# Varying a nanobody against a Salmonella beta-strand repeat protein

The target is an autotransporter-associated beta strand repeat-containing protein from Salmonella enterica, possibly just one domain of it. The starting design is a 123-residue nanobody that finds no dependable position on the target. All structures and binding outcomes here are computed, and none is measured.

Target: MVKSGDDALALSGANSYTGGTLISSGTLVATNVDALGSGDVTDNATLELNTGGTFDNAISGSGQVVKSGDKTLTLSGSNTYSGGTTISGGTLVATRYQRRYAGRQQR

Starting nanobody: QVQLVESGGGLVQAGGSLRLSCAASESLDSIDQMGWFRQAPGPEREFVATIIFDIDRTYYRNSVKGRFTISRDNAKNTVYLQMNNMKPEDTAVYYCAAKKLNIENPALTNKYWGQGTQVTVSS

The predicted pose of the binder on its target:
């Protein structure tokens, strides 16, 4: 799945595609932890997670991740994205420190 | 099929305001998101603003943040774009768009367009 264009696109519900997700511009909003299927996420723009539960997909790329909504979200994937993390609502729990990759990649 | 009818376009002086309306032919409850795009002379329509109904969040092109506000009136099946402090570079045909997501295959998401309304900002 490829998200392009500067607009926002929301995906709700559980999706089963396996080919991964590329975010090349704008904002892709996931409102369910399974909204992006089972493949890796290459985030070169903005991935917004407006949901609770556990998000297992690995996130990479130069883009940012935004946690929104009031629920608690756990990131459990192997995450290497470099654009930083913004928490605009609720709680974000990570299994590993994410910000060290963002700082080192931006030097 | 969703029909979208824009209104409210016209001529405004720089620094002025306009409010665009987009009436949908069906309830906003049956639509996943609506937004505004614009096209000046050039190859592509430019994103302006989007509202995602189920999470009640709005998103804007950076150049219009703080000046434009998208909002909705569910009783009238209508989405608005309030445009304040307008600039000559805002001159374009503004299009309303609506999306009905195909949750099983997001690539098949249906996108519906209005006919467009001209907005002209004079200096």
């Amino acid at each position: 799945m490829v998200k392009s264009g500067d607009d926002a696109l929301a995906l709700s519900g559980a999706n089963s595609y396996t080919g991964g997700t590329l975010i090349s511009s704008g904002t892709l909003v996931a409102t369910n932890v399974d909204a992006l299927g089972s493949g890796d996420v290459t985030d070169n723009a903005t991935l917004e997670l407006n949901t609770g539960g556990t998000f297992d997909n690995a996130i990479s790329g130069s883009g940012q991740v935004v946690k929104s909504g009031d629920k608690t979200l756990t990131l459990s994937g192997s995450n290497t994205y470099s654009g930083g993390t913004t928490i605009s609502g609720g709680t974000l729990v990570a299994t590993r420190y994410q910000r060290r990759y963002a700082g080192r990649q931006q030097r | 099929q969703v029909q979208l009818v824009e209104s409210g376009g016209g001529l405004v002086q720089a620094g002025g305001s306009l409010r665009l309306s987009c009436a949908a032919s069906e309830s906003l409850d049956s639509i996943d998101q609506m937004g505004w795009f614009r096209q000046a002379p050039g190859p592509e329509r430019e994103f302006v603003a989007t509202i995602i109904f189920d999470i009640d969040r709005t998103y804007y092109r950076n150049s219009v943040k703080g000046r434009f506000t998208i909002s909705r009136d569910n009783a009238k099946n209508t989405v608005y774009l309030q445009m304040n402090n307008m600039k000559p570079e805002d001159t374009a045909v503004y299009y309303c768009a609506a999306k009905k997501l195909n949750i099983e295959n997001p690539a098949l998401t249906n996108k519906y367009w209005g006919q467009g309304t001209q907005v002209t900002v004079s200096s």

Residues are numbered sequentially along each chain, not by an antibody scheme. Every substitution is in the nanobody, and each variant is compared with the parent sequence, meaning the best design up to that point.

## 1. R57H and Y59L

Is binding better after R57H and Y59L in CDR2, or not?

Prediction: Not. It is worse. The pair trades a positive charge and an aromatic ring for histidine and leucine. Neither design docks reliably, so contacts cannot explain the drop. The parent sequence stays.

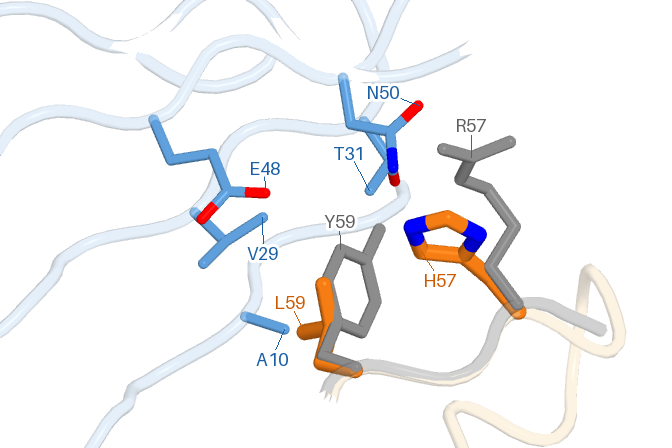
Y59L and R57H near target Val29, Glu48 and Asn50, with old side chains gray, new ones orange and target residues blue. Dashes in these pictures mark polar contacts in a single prediction; the discussion ignores those that don't recur across predictions.

## 2. I55F and P106I

If I55F in CDR2 and P106I in CDR3 were made, would binding suffer?

Prediction: Yes, it would. One substitution adds aromatic bulk and the other removes proline's backbone constraint. The placement remains uncertain, leaving no contacts to interpret, and both are dropped.

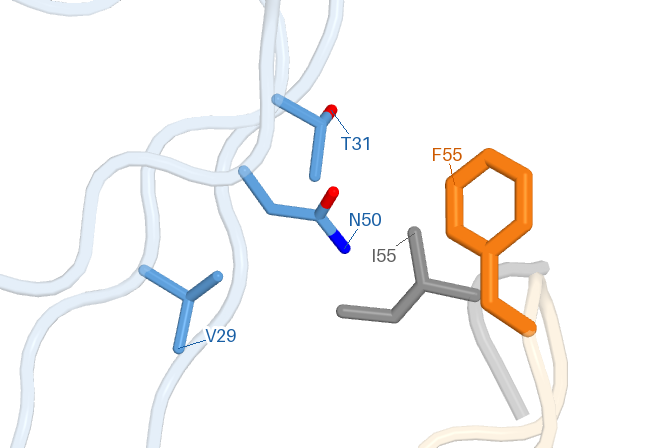
I55F beside target Val29, Thr31 and Asn50.

## 3. T50R and I55V

With T50R and I55V in CDR2, would the nanobody hold the target more firmly?

Prediction: No, less firmly. Position 50 becomes long and charged while position 55 loses a carbon. Again no trustworthy complex emerges to show why, and the parent sequence is kept.

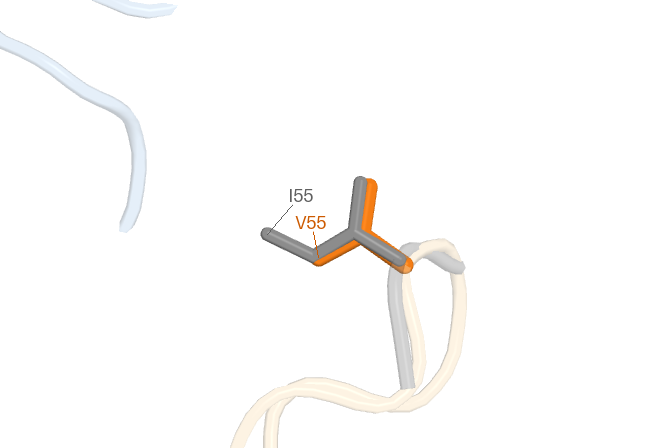
I55V, with no target residue close enough to be drawn.

## 4. I52L and Y59L

Do I52L and Y59L in CDR2 make binding better, or not?

Prediction: They make it worse. Position 52 changes its branching, and position 59 loses its ring and hydroxyl. The nanobody still fails to settle, so the cause is unclear. The starting design remains the parent sequence.

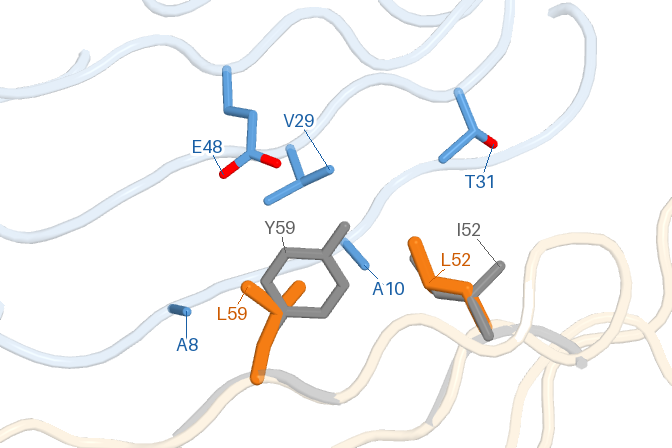
Y59L and I52L near target Ala8, Ala10, Val29 and Glu48.

## 5. L101E and N102D

Would binding suffer if CDR3 took L101E and N102D?

Prediction: No, it would improve greatly. A well-defined complex appears where there was none. Glu101 lies against target Leu11 and Ser12, and hydrogen-bonds to the Ser12 side chain and the backbone of Ser12 and Gly13. A carboxylate suits such a loop because it can accept hydrogen bonds from hydroxyl and backbone NH groups, which leucine's side chain cannot.

Asp102 makes no lasting contact. Glu101 is therefore the likelier contributor, though the two are not tested separately. This variant becomes the parent sequence.

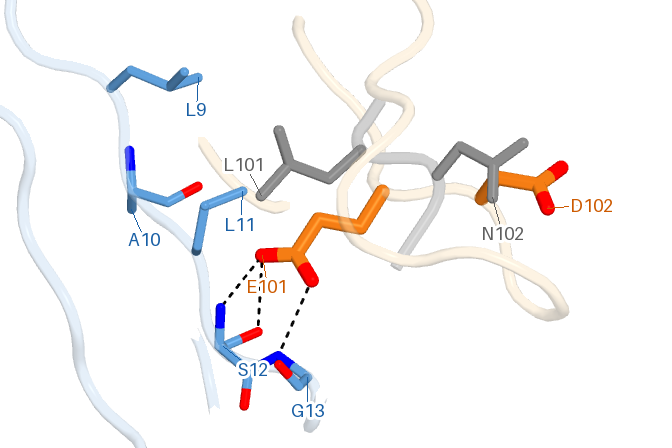
L101E and N102D near target Leu11, Ser12 and Gly13.

## 6. Y59R and P106L

Would Y59R in CDR2 and P106L in CDR3 give a firmer hold?

Prediction: No, a far weaker one. In the parent sequence, Tyr59 covers target Ala8, Val29 and Glu48 and hydrogen-bonds to Glu48, while Pro106 rests against target Gly13 and Asn15. The variant has no reliable placement. Arginine could in principle pair with the glutamate, but may be a poor replacement for a ring lying over nonpolar side chains. Either substitution could be responsible, and neither is kept.

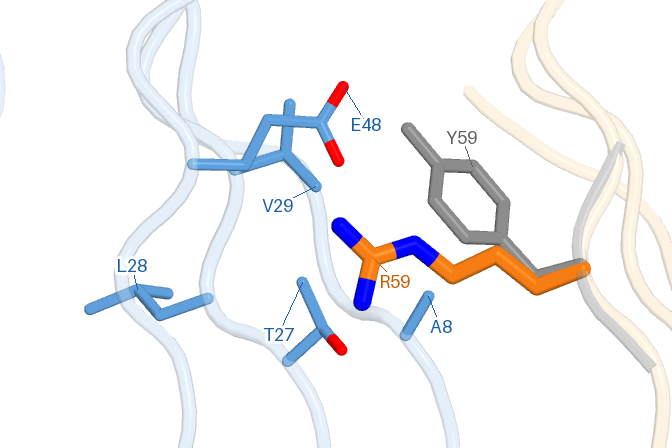
Y59R near target Ala8, Val29 and Glu48, with the variant laid onto the earlier pose.

## 7. T50L and E101N

Is binding better with T50L in CDR2 and E101N in CDR3, or not?

Prediction: Not. It is far worse. Thr50 only grazes target Ala8, whereas Glu101 bonds to the target's Ser12–Gly13 loop. After the substitutions, the complex is no longer well defined. Asparagine, shorter and neutral, may be unable to reproduce those bonds, and leucine may crowd position 50. The parent sequence stands.

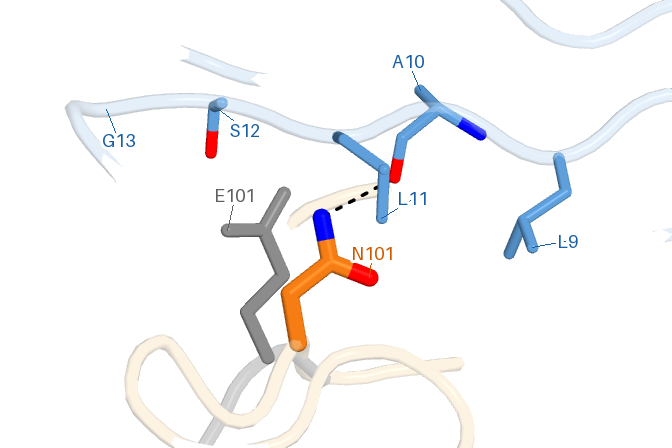
E101N beside target Leu11, Ser12 and Gly13.

## 8. I52Y and K99R

If I52Y in CDR2 and K99R in CDR3 were made, would binding suffer?

Prediction: Yes, severely. In the parent sequence, Ile52 nestles against target Ala10 and Val29, and Lys99 touches target Leu9 and forms a salt bridge with target Asp7. The variant loses its defined position. Arginine preserves the charge, so tyrosine's bulk on a compact nonpolar patch is a plausible but unproven cause. Both are discarded.

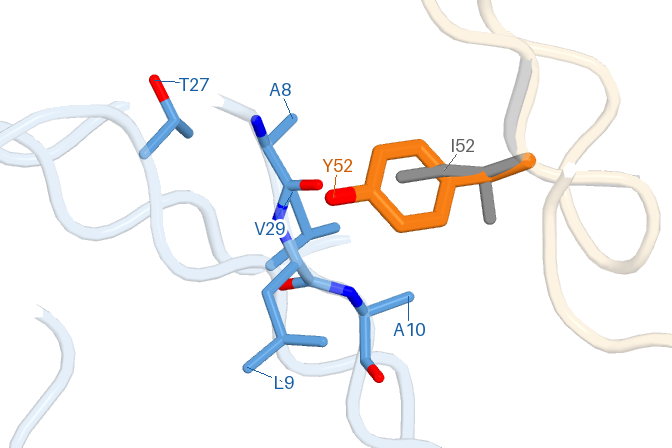
I52Y near target Ala10 and Val29, with the variant laid onto the earlier pose.

## 9. E101L and P106G

Would the nanobody grip more firmly with E101L and P106G in CDR3?

Prediction: No, less firmly. Leu101 touches target Leu9 but has none of glutamate's hydrogen bonds to target Ser12 and Gly13. Gly106 gives up proline's contacts with target Gly13 and Asn15 and only brushes target Met1 and Tyr17.

The neighboring Ala107 loses its backbone hydrogen bond to target Asn15 and its contact with target Tyr17. The nanobody's Gln33 gains a contact with target Leu9, which apparently does not compensate. The parent sequence is retained.

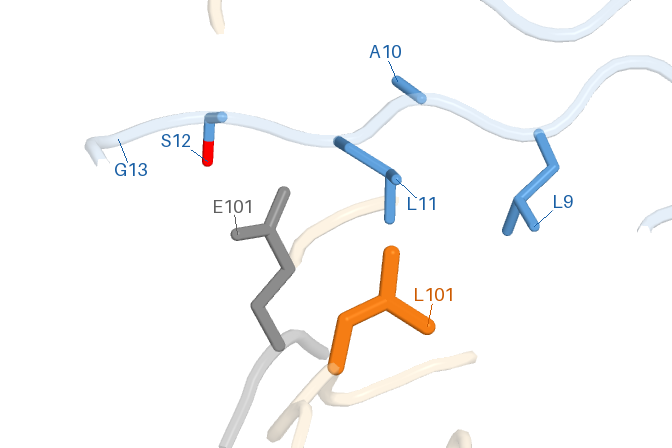
E101L beside target Leu9, Ser12 and Gly13.

## 10. D54G and P106L

After D54G in CDR2 and P106L in CDR3, is binding better, or not?

Prediction: It is much worse. Asp54 just skims target Ser12, and Gly54 makes no consistent contact. Leu106 meets target Asn15 and Tyr17, where proline meets Gly13 and Asn15, and Glu101 stops lying against target Ser12. That second effect suggests a shift in CDR3, although the pairing leaves the cause open. The variant is set aside.

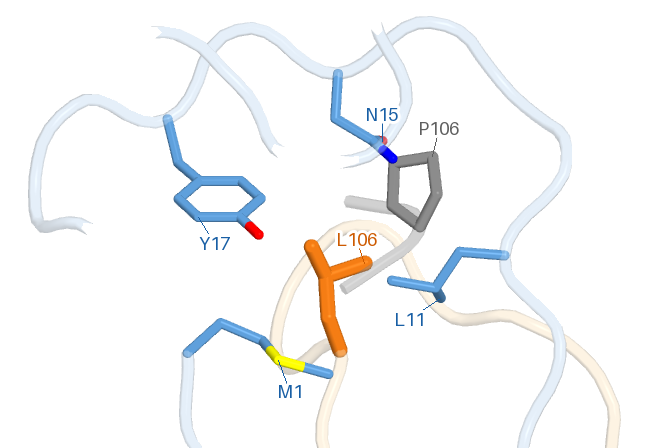
P106L near target Met1, Leu11, Asn15 and Tyr17, with the old binder laid onto the new pose.

## 11. D54G and K99Y

Would binding suffer from D54G in CDR2 together with K99Y in CDR3?

Prediction: No, it would improve. Gly54 again gives up a faint contact with target Ser12. Tyr99 keeps lysine's contact with target Leu9 but loses the salt bridge to target Asp7, so that bridge appears dispensable. An aromatic ring may cover the leucine better, though glycine's flexibility could also contribute.

This variant becomes the parent sequence. Since D54G is tolerated here, P106L is the likelier source of the loss in variant 10.

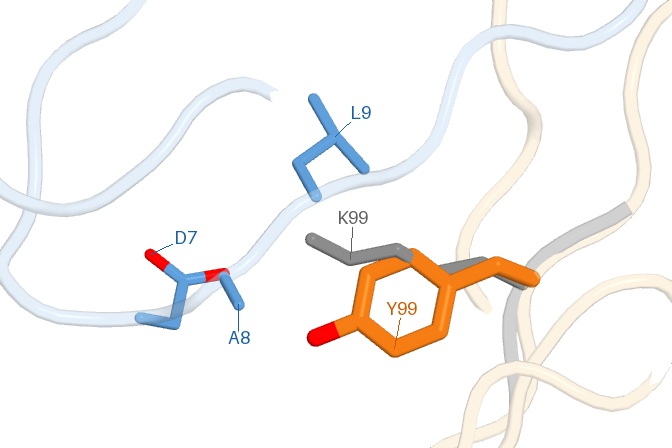
K99Y beside target Asp7, Ala8 and Leu9.

## 12. E101H and P106Y

Would E101H and P106Y in CDR3 tighten the hold on the target?

Prediction: No, they would loosen it. His101 makes no persistent contact, so glutamate's bonds to target Ser12 and Gly13 disappear. Tyr106 still touches target Gly13 and forms a backbone hydrogen bond to target Asn15, and Tyr99 gains a hydrogen bond to target Asp7. These additions seem not to repay what is lost, and the parent sequence stays.

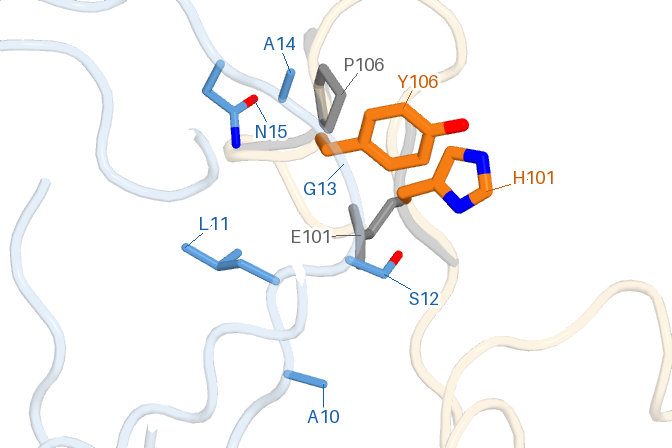
P106Y and E101H near target Ser12, Gly13 and Asn15.

## 13. I55L and P106V

Is binding better once CDR2 carries I55L and CDR3 carries P106V, or not?

Prediction: Not. It is far worse. Leu55 keeps isoleucine's contacts with target Thr31 and Asn50. Val106 leaves target Gly13 and touches target Met1, Leu11, Asn15 and Tyr17.

Elsewhere, Gln33 gains contact with target Leu9, but Ile52 loses target Val29, and Ala107 loses both its bond to target Asn15 and its contact with target Tyr17. A residue can thus touch more of the target while its neighbors apparently slip out of place. Neither substitution is kept.

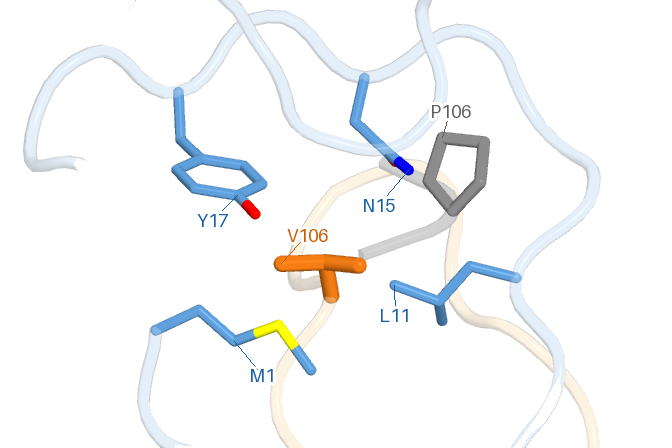
P106V near target Met1, Leu11, Asn15 and Tyr17, with the old binder laid onto the new pose.

## 14. L108D and T109V

If L108D and T109V were made in CDR3, would binding suffer?

Prediction: No, it would get better. Neither leucine nor aspartate at 108 has a stable contact. Thr109 grazes target Leu11, and Val109 lightly touches both Leu9 and Leu11. Replacing a hydroxyl with a methyl suits those leucines, and aspartate may be more comfortable facing water, but such faint contacts do little to explain the gain. Both substitutions enter the parent sequence.

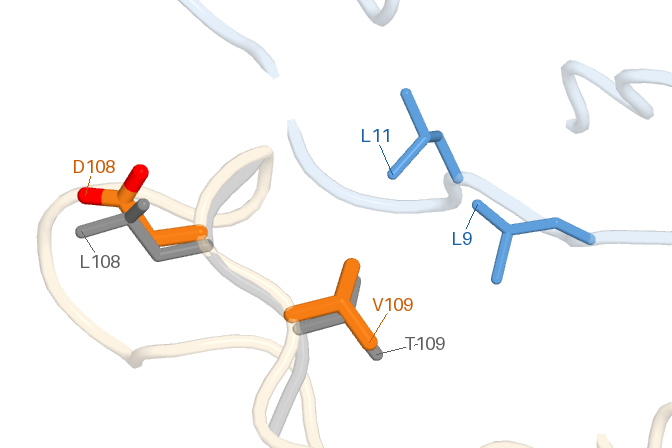
T109V and L108D near target Leu9 and Leu11.

## 15. R57P and Y99T

With R57P in CDR2 and Y99T in CDR3, would the nanobody hold on more firmly?

Prediction: No, far less firmly. In the parent sequence, Arg57 forms a salt bridge with target Glu48 and Tyr99 lies against target Leu9. The variant cannot be placed with any certainty. Proline removes the charge and restricts the backbone, while threonine offers much less surface, so either could be at fault. Both are dropped.

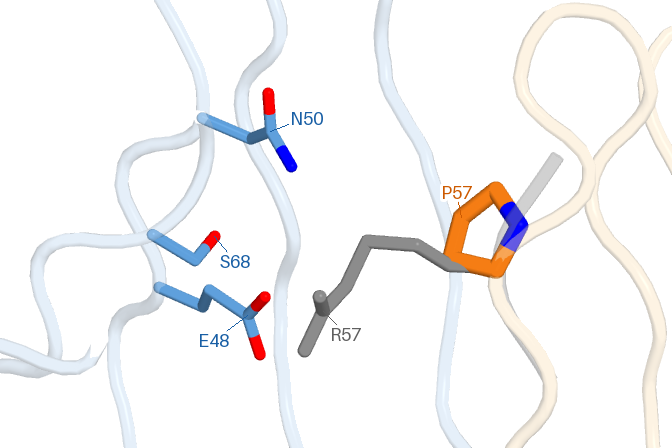
R57P near target Glu48, Asn50 and Ser68, with the variant laid onto the earlier pose.

## 16. P106G and A107I

Do P106G and A107I in CDR3 leave binding better, or not?

Prediction: They leave it much worse. Gly106 no longer rests against target Gly13 and Asn15, though it makes a backbone hydrogen bond to Asn15. Ile107 keeps alanine's contact with target Tyr17 but loses its own backbone bond to Asn15. The bond's move from 107 to 106 suggests that the loop has slipped. The parent sequence is unchanged.

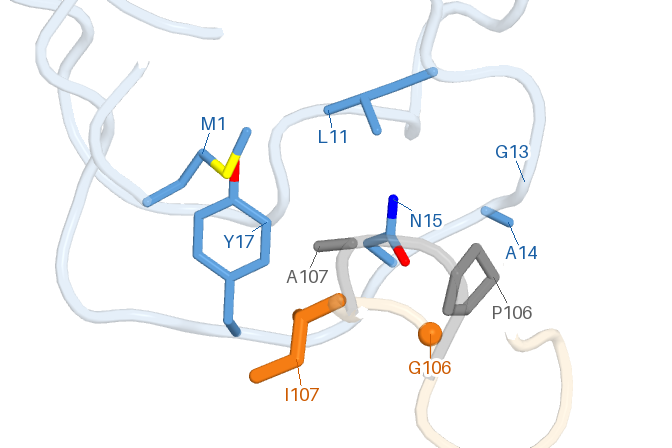
A107I and P106G near target Gly13, Asn15 and Tyr17.

## 17. E101R and P106G

Would binding suffer if CDR3 carried E101R and P106G?

Prediction: Yes, it would. Arg101 touches target Ser12 and hydrogen-bonds to its backbone and to target Asn15. However, glutamate's bonds to the Ser12 side chain and Gly13 backbone are gone, as is its contact with target Leu11. Gly106 only skims target Leu11 and Asn15, in place of proline's closer fit against Gly13 and Asn15. Arginine's side chain donates hydrogen bonds, whereas this loop seems to suit an acceptor, but the missing proline may matter as much. The parent sequence stays.

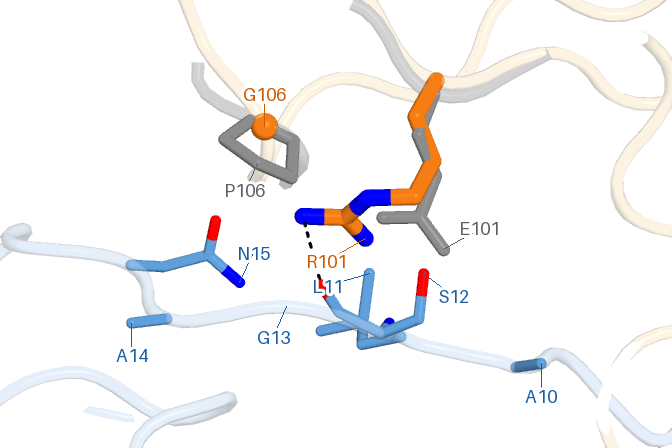
E101R and P106G near target Leu11, Ser12, Gly13 and Asn15.

## What this target wants from a binder

The best design overall is variant 14, carrying D54G, K99Y, L101E, N102D, L108D and T109V. It has a confidently modelled interface and is predicted to bind far better than the starting design.

Final nanobody: QVQLVESGGGLVQAGGSLRLSCAASESLDSIDQMGWFRQAPGPEREFVATIIFGIDRTYYRNSVKGRFTISRDNAKNTVYLQMNNMKPEDTAVYYCAAYKEDIENPADVNKYWGQGTQVTVSS

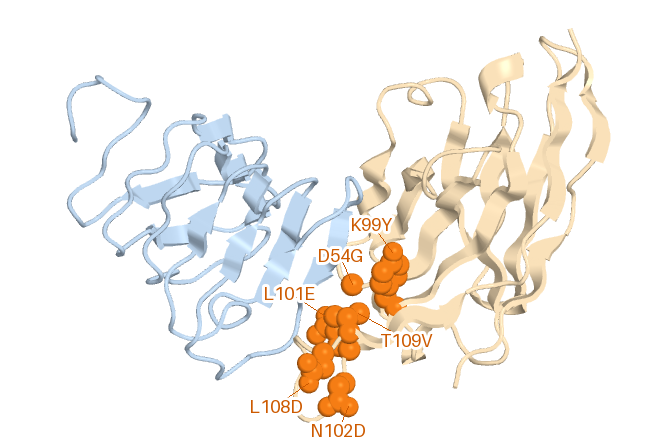
The whole final complex, with the target pale blue, the nanobody pale orange and side chains that differ from the start as orange spheres.

In CDR3, the predictions favor glutamate at 101 to accept hydrogen bonds from the target's Ser12–Gly13 loop, and an aromatic ring at 99 against target Leu9. They also favor rigid Pro106 against target Gly13 and Asn15, followed by small Ala107, which bonds to Asn15 through its backbone and touches target Tyr17.

In CDR2, they favor compact side chains: Thr50 on target Ala8, Ile52 on target Ala10 and Val29, and Ile55 on target Thr31 and Asn50. Target Glu48 is met by a positive charge, Arg57, and a hydrogen-bonding aromatic, Tyr59.

Several positions that are never varied complete the modelled interface. Gln33 in CDR1 bonds to the backbone of target Ala8 and Ala10. In the framework, Phe37 and Phe47 lie against the target's Asp6–Asp7 loop, and Arg61 forms a salt bridge with target Asp6.

The predictions argue against replacing Glu101 or Pro106, enlarging positions 50, 52 or 107, or removing the partners of target Glu48. Because every variant changes two residues, each single-position preference remains an inference.